# Antibody Fv substitutions against a bacterial HEPN domain-containing protein

Target, a bacterial HEPN domain-containing protein: MNVQHRDLAAGRWQSFPLMVQLANVGSEVERALVWRAKNNSEYSRLALERALELLGLTISDPRHRHRLAELTRLREVLLDYFVGDNQFGSTDSNWRNYFYGFSYAAALIRQAAEKS

Starting Fv: VH: EVQLVESGGGLVQPGGSLRLSCAASGFTFSDYSMNWVRQAPGKGLEWVGEIGNALFFSTTHYAESVKGRFTISRDDSKNSLYLQMNSLKTEDTAVYYCARLPYLDLFYFFYYNLEGPWGQGTTVTVSS VL: DIVMTQTPLSLSVTPGQPASISCKSSQSLDSPNLPKTLNWVLQKPGQSPQRLIYEVSKRDSGVPDRFSGSGSGTDFTLKISRVEAEDVGVYYCMQSFMPITFGQGTKLEIK

Predicted structure:
Amino acid sequence: MNVQHRDLAAGRWQSFPLMVQLANVGSEVERALVWRAKNNSEYSRLALERALELLGLTISDPRHRHRLAELTRLREVLLDYFVGDNQFGSTDSNWRNYFYGFSYAAALIRQAAEKS
Amino acid sequence: EVQLVESGGGLVQPGGSLRLSCAASGFTFSDYSMNWVRQAPGKGLEWVGEIGNALFFSTTHYAESVKGRFTISRDDSKNSLYLQMNSLKTEDTAVYYCARLPYLDLFYFFYYNLEGPWGQGTTVTVSS
Amino acid sequence: DIVMTQTPLSLSVTPGQPASISCKSSQSLDSPNLPKTLNWVLQKPGQSPQRLIYEVSKRDSGVPDRFSGSGSGTDFTLKISRVEAEDVGVYYCMQSFMPITFGQGTKLEIK
Repeated sequence: MNVQHRDLAAGRWQSFPLMVQLANVGSEVERALVWRAKNNSEYSRLALERALELLGLTISDPRHRHRLAELTRLREVLLDYFVGDNQFGSTDSNWRNYFYGFSYAAALIRQAAEKS
Repeated sequence: EVQLVESGGGLVQPGGSLRLSCAASGFTFSDYSMNWVRQAPGKGLEWVGEIGNALFFSTTHYAESVKGRFTISRDDSKNSLYLQMNSLKTEDTAVYYCARLPYLDLFYFFYYNLEGPWGQGTTVTVSS
Repeated sequence: DIVMTQTPLSLSVTPGQPASISCKSSQSLDSPNLPKTLNWVLQKPGQSPQRLIYEVSKRDSGVPDRFSGSGSGTDFTLKISRVEAEDVGVYYCMQSFMPITFGQGTKLEIK
């Protein structure tokens, strides 16, 4: 049996808790920040695209429907910051702080899984 | 148990083409980003490029030295990674390795801590 | 690209003695929301490369505890507390941020 591309990838994504999903979104946002600071707009844009694709999968995850407004606002604020006029007034520091808790939680989950 | 086996190397003239394969076993290949790394005779290691897993739509990135000439692809149903090399130059002469490398292995997604071996390598010689 | 600079490029060590290899990056490798991106790779004579250390200081499976990694920012160190004959080969530091880049290699020999 052959593994199907996008449908199986989305199904596997939805097996992860929200904190892991947002930690991975945050990793791509960090990559986008670092490449932009280095004036590499190509790699920054690719990282942002990955972040938005992952966030799209999180928005489509039915377990998170109570948070849809928060998740779609997160997408809106990301686009405002990286592509728009930054009308929400975000900073690099704001993004790093926002994602830190998710990254920490995901690291603990990975460490626990490594023991099994 | 984790194994990566490269094949398809050989002698080719400048301007020619060659396709390398890497057969993977012992892990869930579709979960991982995969990389090509090369080593010219008597020289150090050089990253060639990478291809993401299905979650990242198998997006590719290339070293500047090969961009436009090399194409990385994968077939998750066959647990296989490929490197299509076109417009070969003598400076492309090297042993080519496939490897799992940590940067684009989004380890937070998966519960396995699988450190990747490198394959044994396949030799590409570009000369007249 | 991030340039990785190793010192020394060659190291000759009496068995049982310690060895130390330095790796400097042209930019900080610290990032608050990413895994640490500094790795050490060994290529023994006639063999494929193998990872020794990942995330600065974590030993890969099967790597003896005489190997240790440390560092932050731009300065990283691999130490071997007691060099053994099997440790001969070329040691590379590798940063995995993007594009992936390697140091020049440090050849370790037994004298």

The site was mostly helical. At the start, the heavy chain contacted target residues including Arg12, Trp13, Phe16, Glu53 and Leu54. The light chain lay along target Ser27 to Lys38 and also reached target Arg96, Phe99, Ser103 and Arg110.

Binder residues are labelled heavy or light and numbered sequentially along each chain. All structures and binding effects described here were predicted by computation, and none was measured in an experiment.

## Round 1: heavy Y103S/light M98H

Heavy Y103S/light M98H left predicted binding essentially unchanged, and the starting design remained the baseline. Heavy Tyr103 had packed against and hydrogen-bonded to target Arg31, whereas serine made no lasting contact. Light His98 kept methionine's packing on target Trp35 and added its own hydrogen bond to target Arg31, which may have offset the loss.

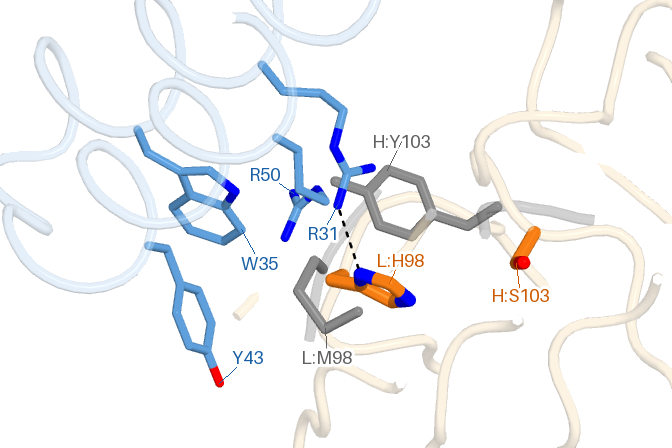
Light M98H and heavy Y103S near target Arg31 and Trp35, with old side chains gray, new ones orange and target residues blue. Here and below, any dashes link polar atoms that lie close in one sampled model; the description keeps to bonds found in a majority of the models.

## Round 2: heavy F57W

Heavy F57W ranked far lower than the baseline. The CDR-H2 phenylalanine had rested against target Arg6 and Glu53. The larger indole may have been hard to accommodate, but the variant had no reliable pose in which to check this.

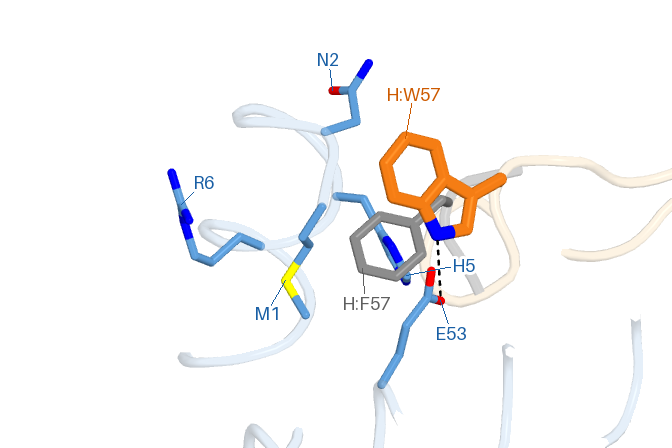
Heavy F57W beside target Met1, Arg6 and Glu53.

## Round 3: light N33H

With light N33H, predicted affinity decreased sharply. Light Asn33, in CDR-L1, had hydrogen-bonded to target Ser103 and the backbone of target Arg96 while touching target Phe99. The histidine variant could not be placed with confidence, and its ring probably could not reproduce the small amide's bonding geometry.

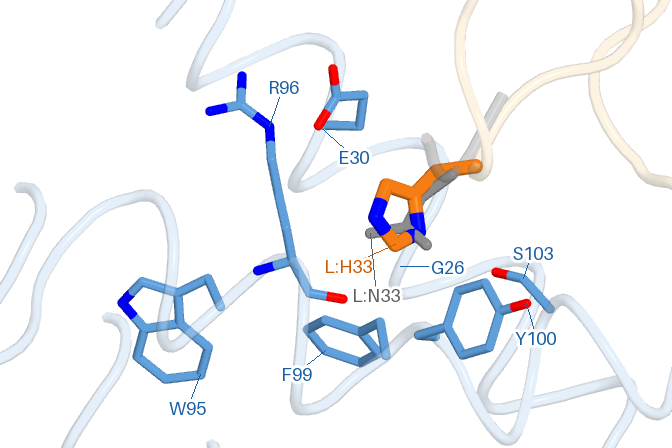
Light N33H among target Arg96, Phe99, Tyr100 and Ser103.

## Round 4: heavy Y103S/light N33Q/light F97M

Heavy Y103S/light N33Q/light F97M was far inferior by the score, and its binding mode was uncertain. It replaced heavy Tyr103 at target Arg31, the hydrogen-bonding light Asn33, and light Phe97, which had covered target Arg31, Val34 and Trp35. Lengthening the amide at light 33 was a plausible cause given round 3, but the effects were not separated.

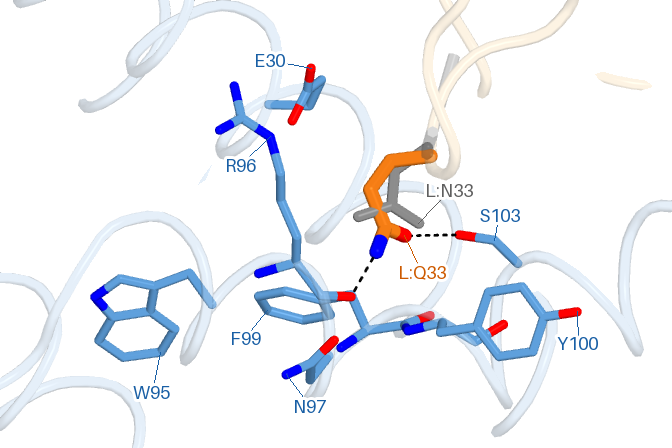
Light N33Q with target Arg96, Phe99 and Ser103.

## Round 5: heavy N113I

Heavy N113I ranked about level with the baseline and was not adopted. The CDR-H3 asparagine had hydrogen-bonded to target Glu114, while isoleucine found no consistent partner. The pose shifted, bringing heavy Phe109 against target Arg110 and removing some packing elsewhere. The hydrogen bond appeared dispensable.

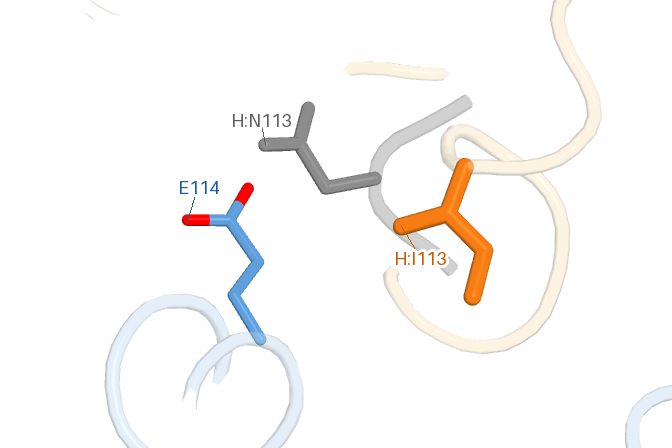
Heavy N113I and target Glu114.

## Round 6: heavy F107P/heavy F109L/light F97Y

Predicted binding improved with heavy F107P/heavy F109L/light F97Y, which became the baseline. In CDR-H3, heavy Phe107 had lacked a stable contact, but proline formed a hydrogen bond through its backbone to target Arg110. Heavy Leu109 stayed on target Phe16 without phenylalanine's contact to target Asn24, and heavy Tyr108 gained packing on target Ser103. In CDR-L3, light Tyr97 kept target Val34 and traded packing on target Arg31 and Trp35 for a backbone hydrogen bond to that arginine.

Proline restricts the backbone and may have held CDR-H3 in a suitable shape, although no substitution could be credited alone.

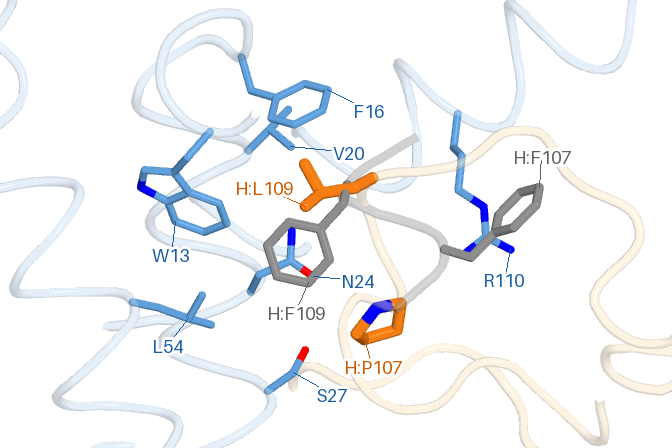
Heavy F109L and F107P near target Phe16, Asn24 and Arg110.

## Round 7: heavy F57Q/heavy Y108L/light E55W

Heavy F57Q/heavy Y108L/light E55W greatly reduced predicted binding and gave no dependable pose. Heavy Phe57 had touched target Met1, Arg6 and Glu53, heavy Tyr108 had nestled among target Ala23, Asn24, Ser103, Ala106 and Ala107, and light Glu55 had formed a salt bridge with target Arg110. Losing either ring or the charge pair could have been responsible.

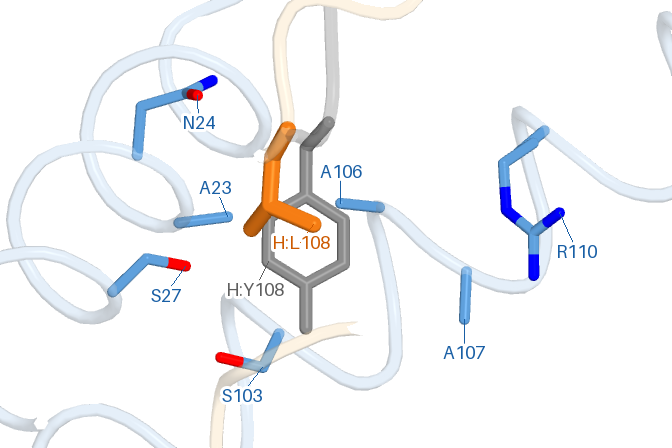
Heavy Y108L among target Ala23, Asn24, Ser103 and Ala106.

## Round 8: heavy Y108R

Heavy Y108R ranked much lower. Tyrosine had lain on a surface of small, uncharged residues, including target Ala23, Ser103, Ala106 and Ala107. Arginine would bring a positive charge there, near target Arg110, which probably suited it poorly. The variant's modelled position was too uncertain to confirm this.

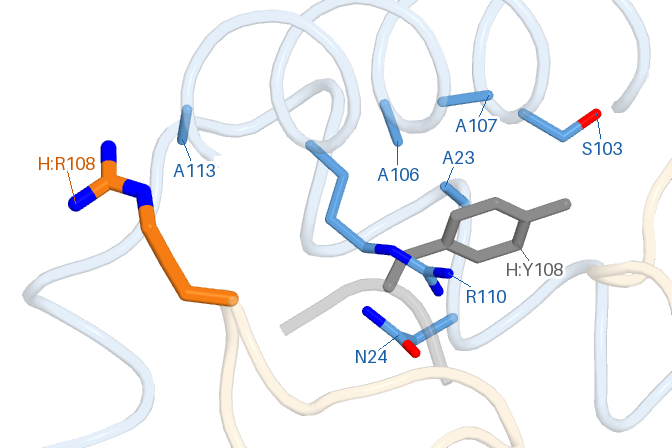
Heavy Y108R laid onto the baseline pose, with target Ala23, Ser103, Ala106 and Arg110.

## Round 9: light S31D/N33E

Predicted affinity decreased steeply for light S31D/N33E, and no trustworthy complex emerged. In the baseline, light Ser31 hydrogen-bonded to target Glu30, and light Asn33 to target Ser103 and the backbones of target Arg96 and Tyr100. Aspartate may have repelled target Glu30, while glutamate lacks the amide's hydrogen-bond donor.

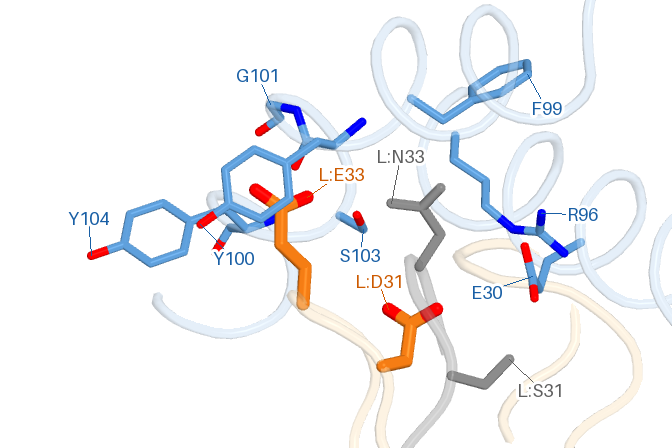
Light S31D/N33E superimposed on the baseline pose, beside target Glu30, Arg96, Tyr100 and Ser103.

## Round 10: light P99L

Light P99L was superior by the score and was carried forward. Proline and leucine at this CDR-L3 position both packed against target Trp35 and Tyr43, so the gain may have come from leucine fitting those rings more closely. Elsewhere, heavy Thr59 replaced heavy His61 against target Leu46, and heavy Phe57 left target Arg6.

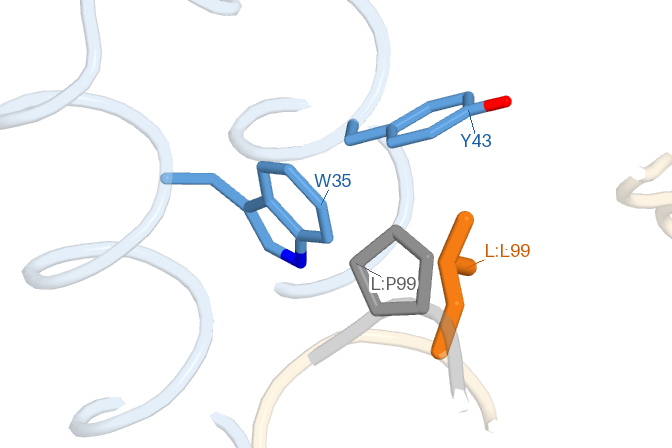
Light P99L next to target Trp35 and Tyr43.

## Round 11: light P35Q

Light P35Q ranked far lower than the new baseline. Proline had only grazed target Arg110, and glutamine merely brushed target Ser27, so direct contacts did not explain the drop. However, heavy Pro107 lost target Ser27, and heavy Tyr108 lost its packing and backbone hydrogen bond with target Asn24. The CDR-L1 proline may have supported CDR-H3 indirectly.

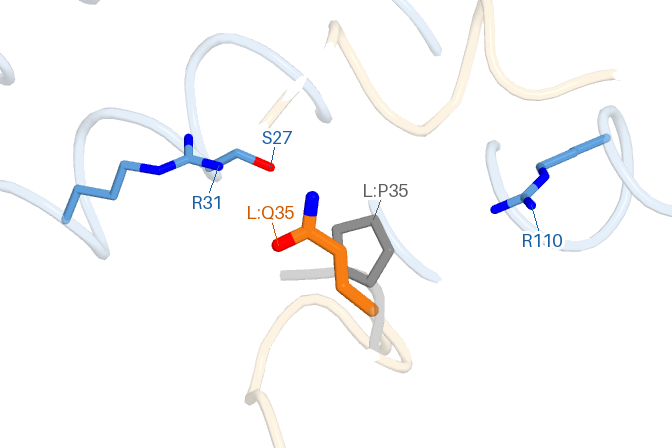
Light P35Q with target Ser27, Arg31 and Arg110.

## Round 12: heavy L55E/heavy F110D/light S31N

Predicted binding was reduced by heavy L55E/heavy F110D/light S31N. Heavy Glu55 exchanged leucine's packing on target Ala9 for hydrogen bonds to the backbones of target Gly11 and Arg12. Heavy Asp110 kept none of phenylalanine's contacts with target Pro17, Val20, Ile109 and Arg110, while light Asn31 preserved the bond to target Glu30. Replacing hydrophobic groups with acids may have cost more than the new bonds returned.

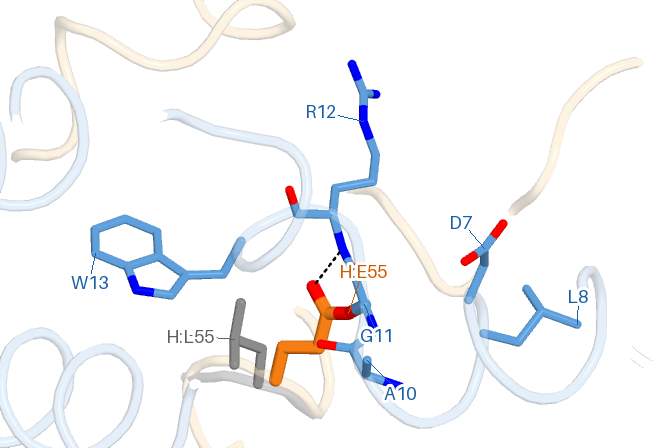
Heavy L55E near target Gly11, Arg12 and Trp13, with the old binder laid onto the new pose.

## Round 13: light N33K

Light N33K was far inferior by the score and yielded no credible pose. Lysine can donate hydrogen bonds, but it was probably too long, or its charge too costly to bury, to replace asparagine against target Ser103 and the backbones of target Arg96 and Tyr100.

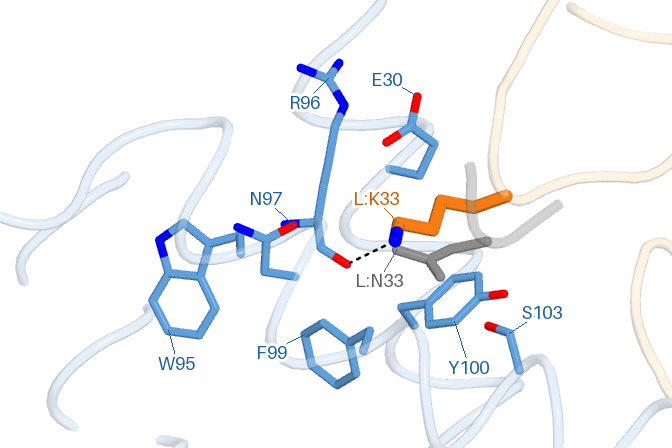
Light N33K beside target Arg96, Phe99, Tyr100 and Ser103.

## Round 14: heavy Y103E/heavy L106E/light L99I

Heavy Y103E/heavy L106E/light L99I caused a large decrease in predicted affinity. Heavy Tyr103 had hydrogen-bonded to target Arg31 and Trp35, but glutamate scarcely reached the arginine despite its opposite charge. Heavy Glu106 lost leucine's packing on target Asn24 and Leu54, and light Ile99 retained target Trp35 but not Tyr43. Any of these losses may have contributed.

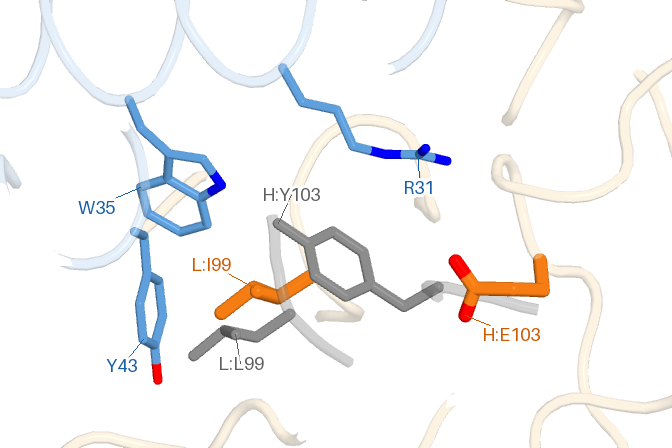
Light L99I and heavy Y103E with target Arg31, Trp35 and Tyr43.

## Round 15: heavy F57K/F110N

Heavy F57K/F110N ranked higher and became the baseline. By then heavy Phe57 only skimmed target Met1, Glu49 and Glu53, whereas lysine formed a salt bridge with target Glu53. Heavy Asn110 gave up phenylalanine's contacts, but heavy Leu109 gained target Trp13 and Val20, and heavy Tyr111 gained target Arg110. The charge pair, the repacking or both could explain the improvement.

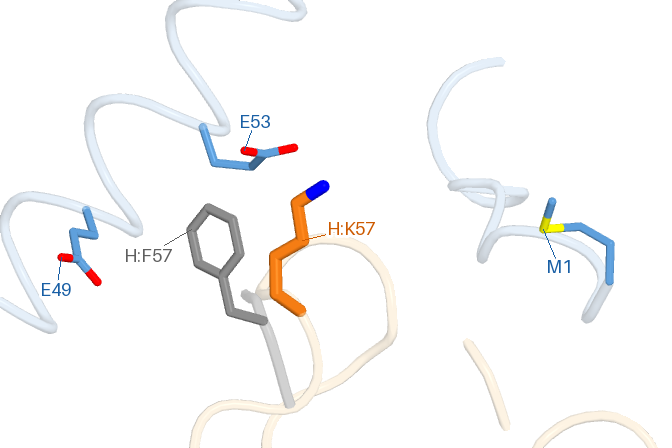
Heavy F57K near target Met1, Glu49 and Glu53.

## The best design

The round 15 design ranked highest, far above the start, and its predicted interface was confident. It carried heavy F57K/F107P/F109L/F110N and light F97Y/P99L.

Final Fv: VH: EVQLVESGGGLVQPGGSLRLSCAASGFTFSDYSMNWVRQAPGKGLEWVGEIGNALFKSTTHYAESVKGRFTISRDDSKNSLYLQMNSLKTEDTAVYYCARLPYLDLPYLNYYNLEGPWGQGTTVTVSS VL: DIVMTQTPLSLSVTPGQPASISCKSSQSLDSPNLPKTLNWVLQKPGQSPQRLIYEVSKRDSGVPDRFSGSGSGTDFTLKISRVEAEDVGVYYCMQSYMLITFGQGTKLEIK

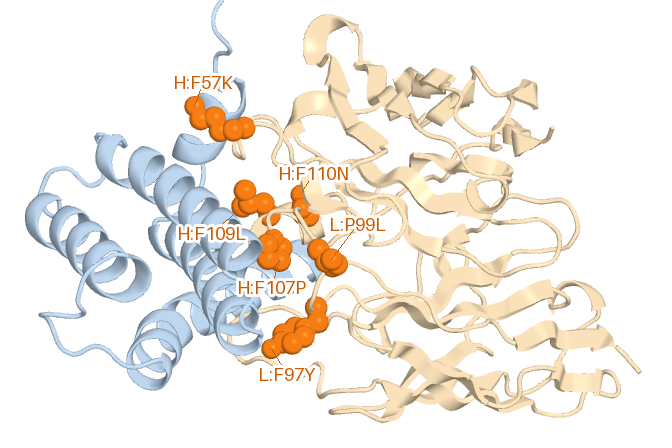
The whole final complex, with the target pale blue, the binder pale orange and side chains that differ from the start as orange spheres.

## What this target wants from a binder

The predictions favored asparagine at light 33, bonded to the target backbone and target Ser103, and tyrosine at heavy 108, on the small residues around target Ala23 and Ala106. They also favored proline at light 35, perhaps for loop shape, and leucine at light 99 against target Trp35 and Tyr43. Single substitutions supported each of these preferences.

With evidence only from combinations, they favored lysine at heavy 57 opposite target Glu53, proline at heavy 107, leucines for packing at heavy 106 and 109, tyrosine at light 97, and glutamate at light 55 opposite target Arg110. Heavy 110 and 113 did not appear to need direct contacts.

The predictions argued against larger or charged residues at light 33, glutamine at light 35, arginine at heavy 108 and tryptophan at heavy 57. Every variant that introduced acidic residues also ranked lower, although none tested an acid alone.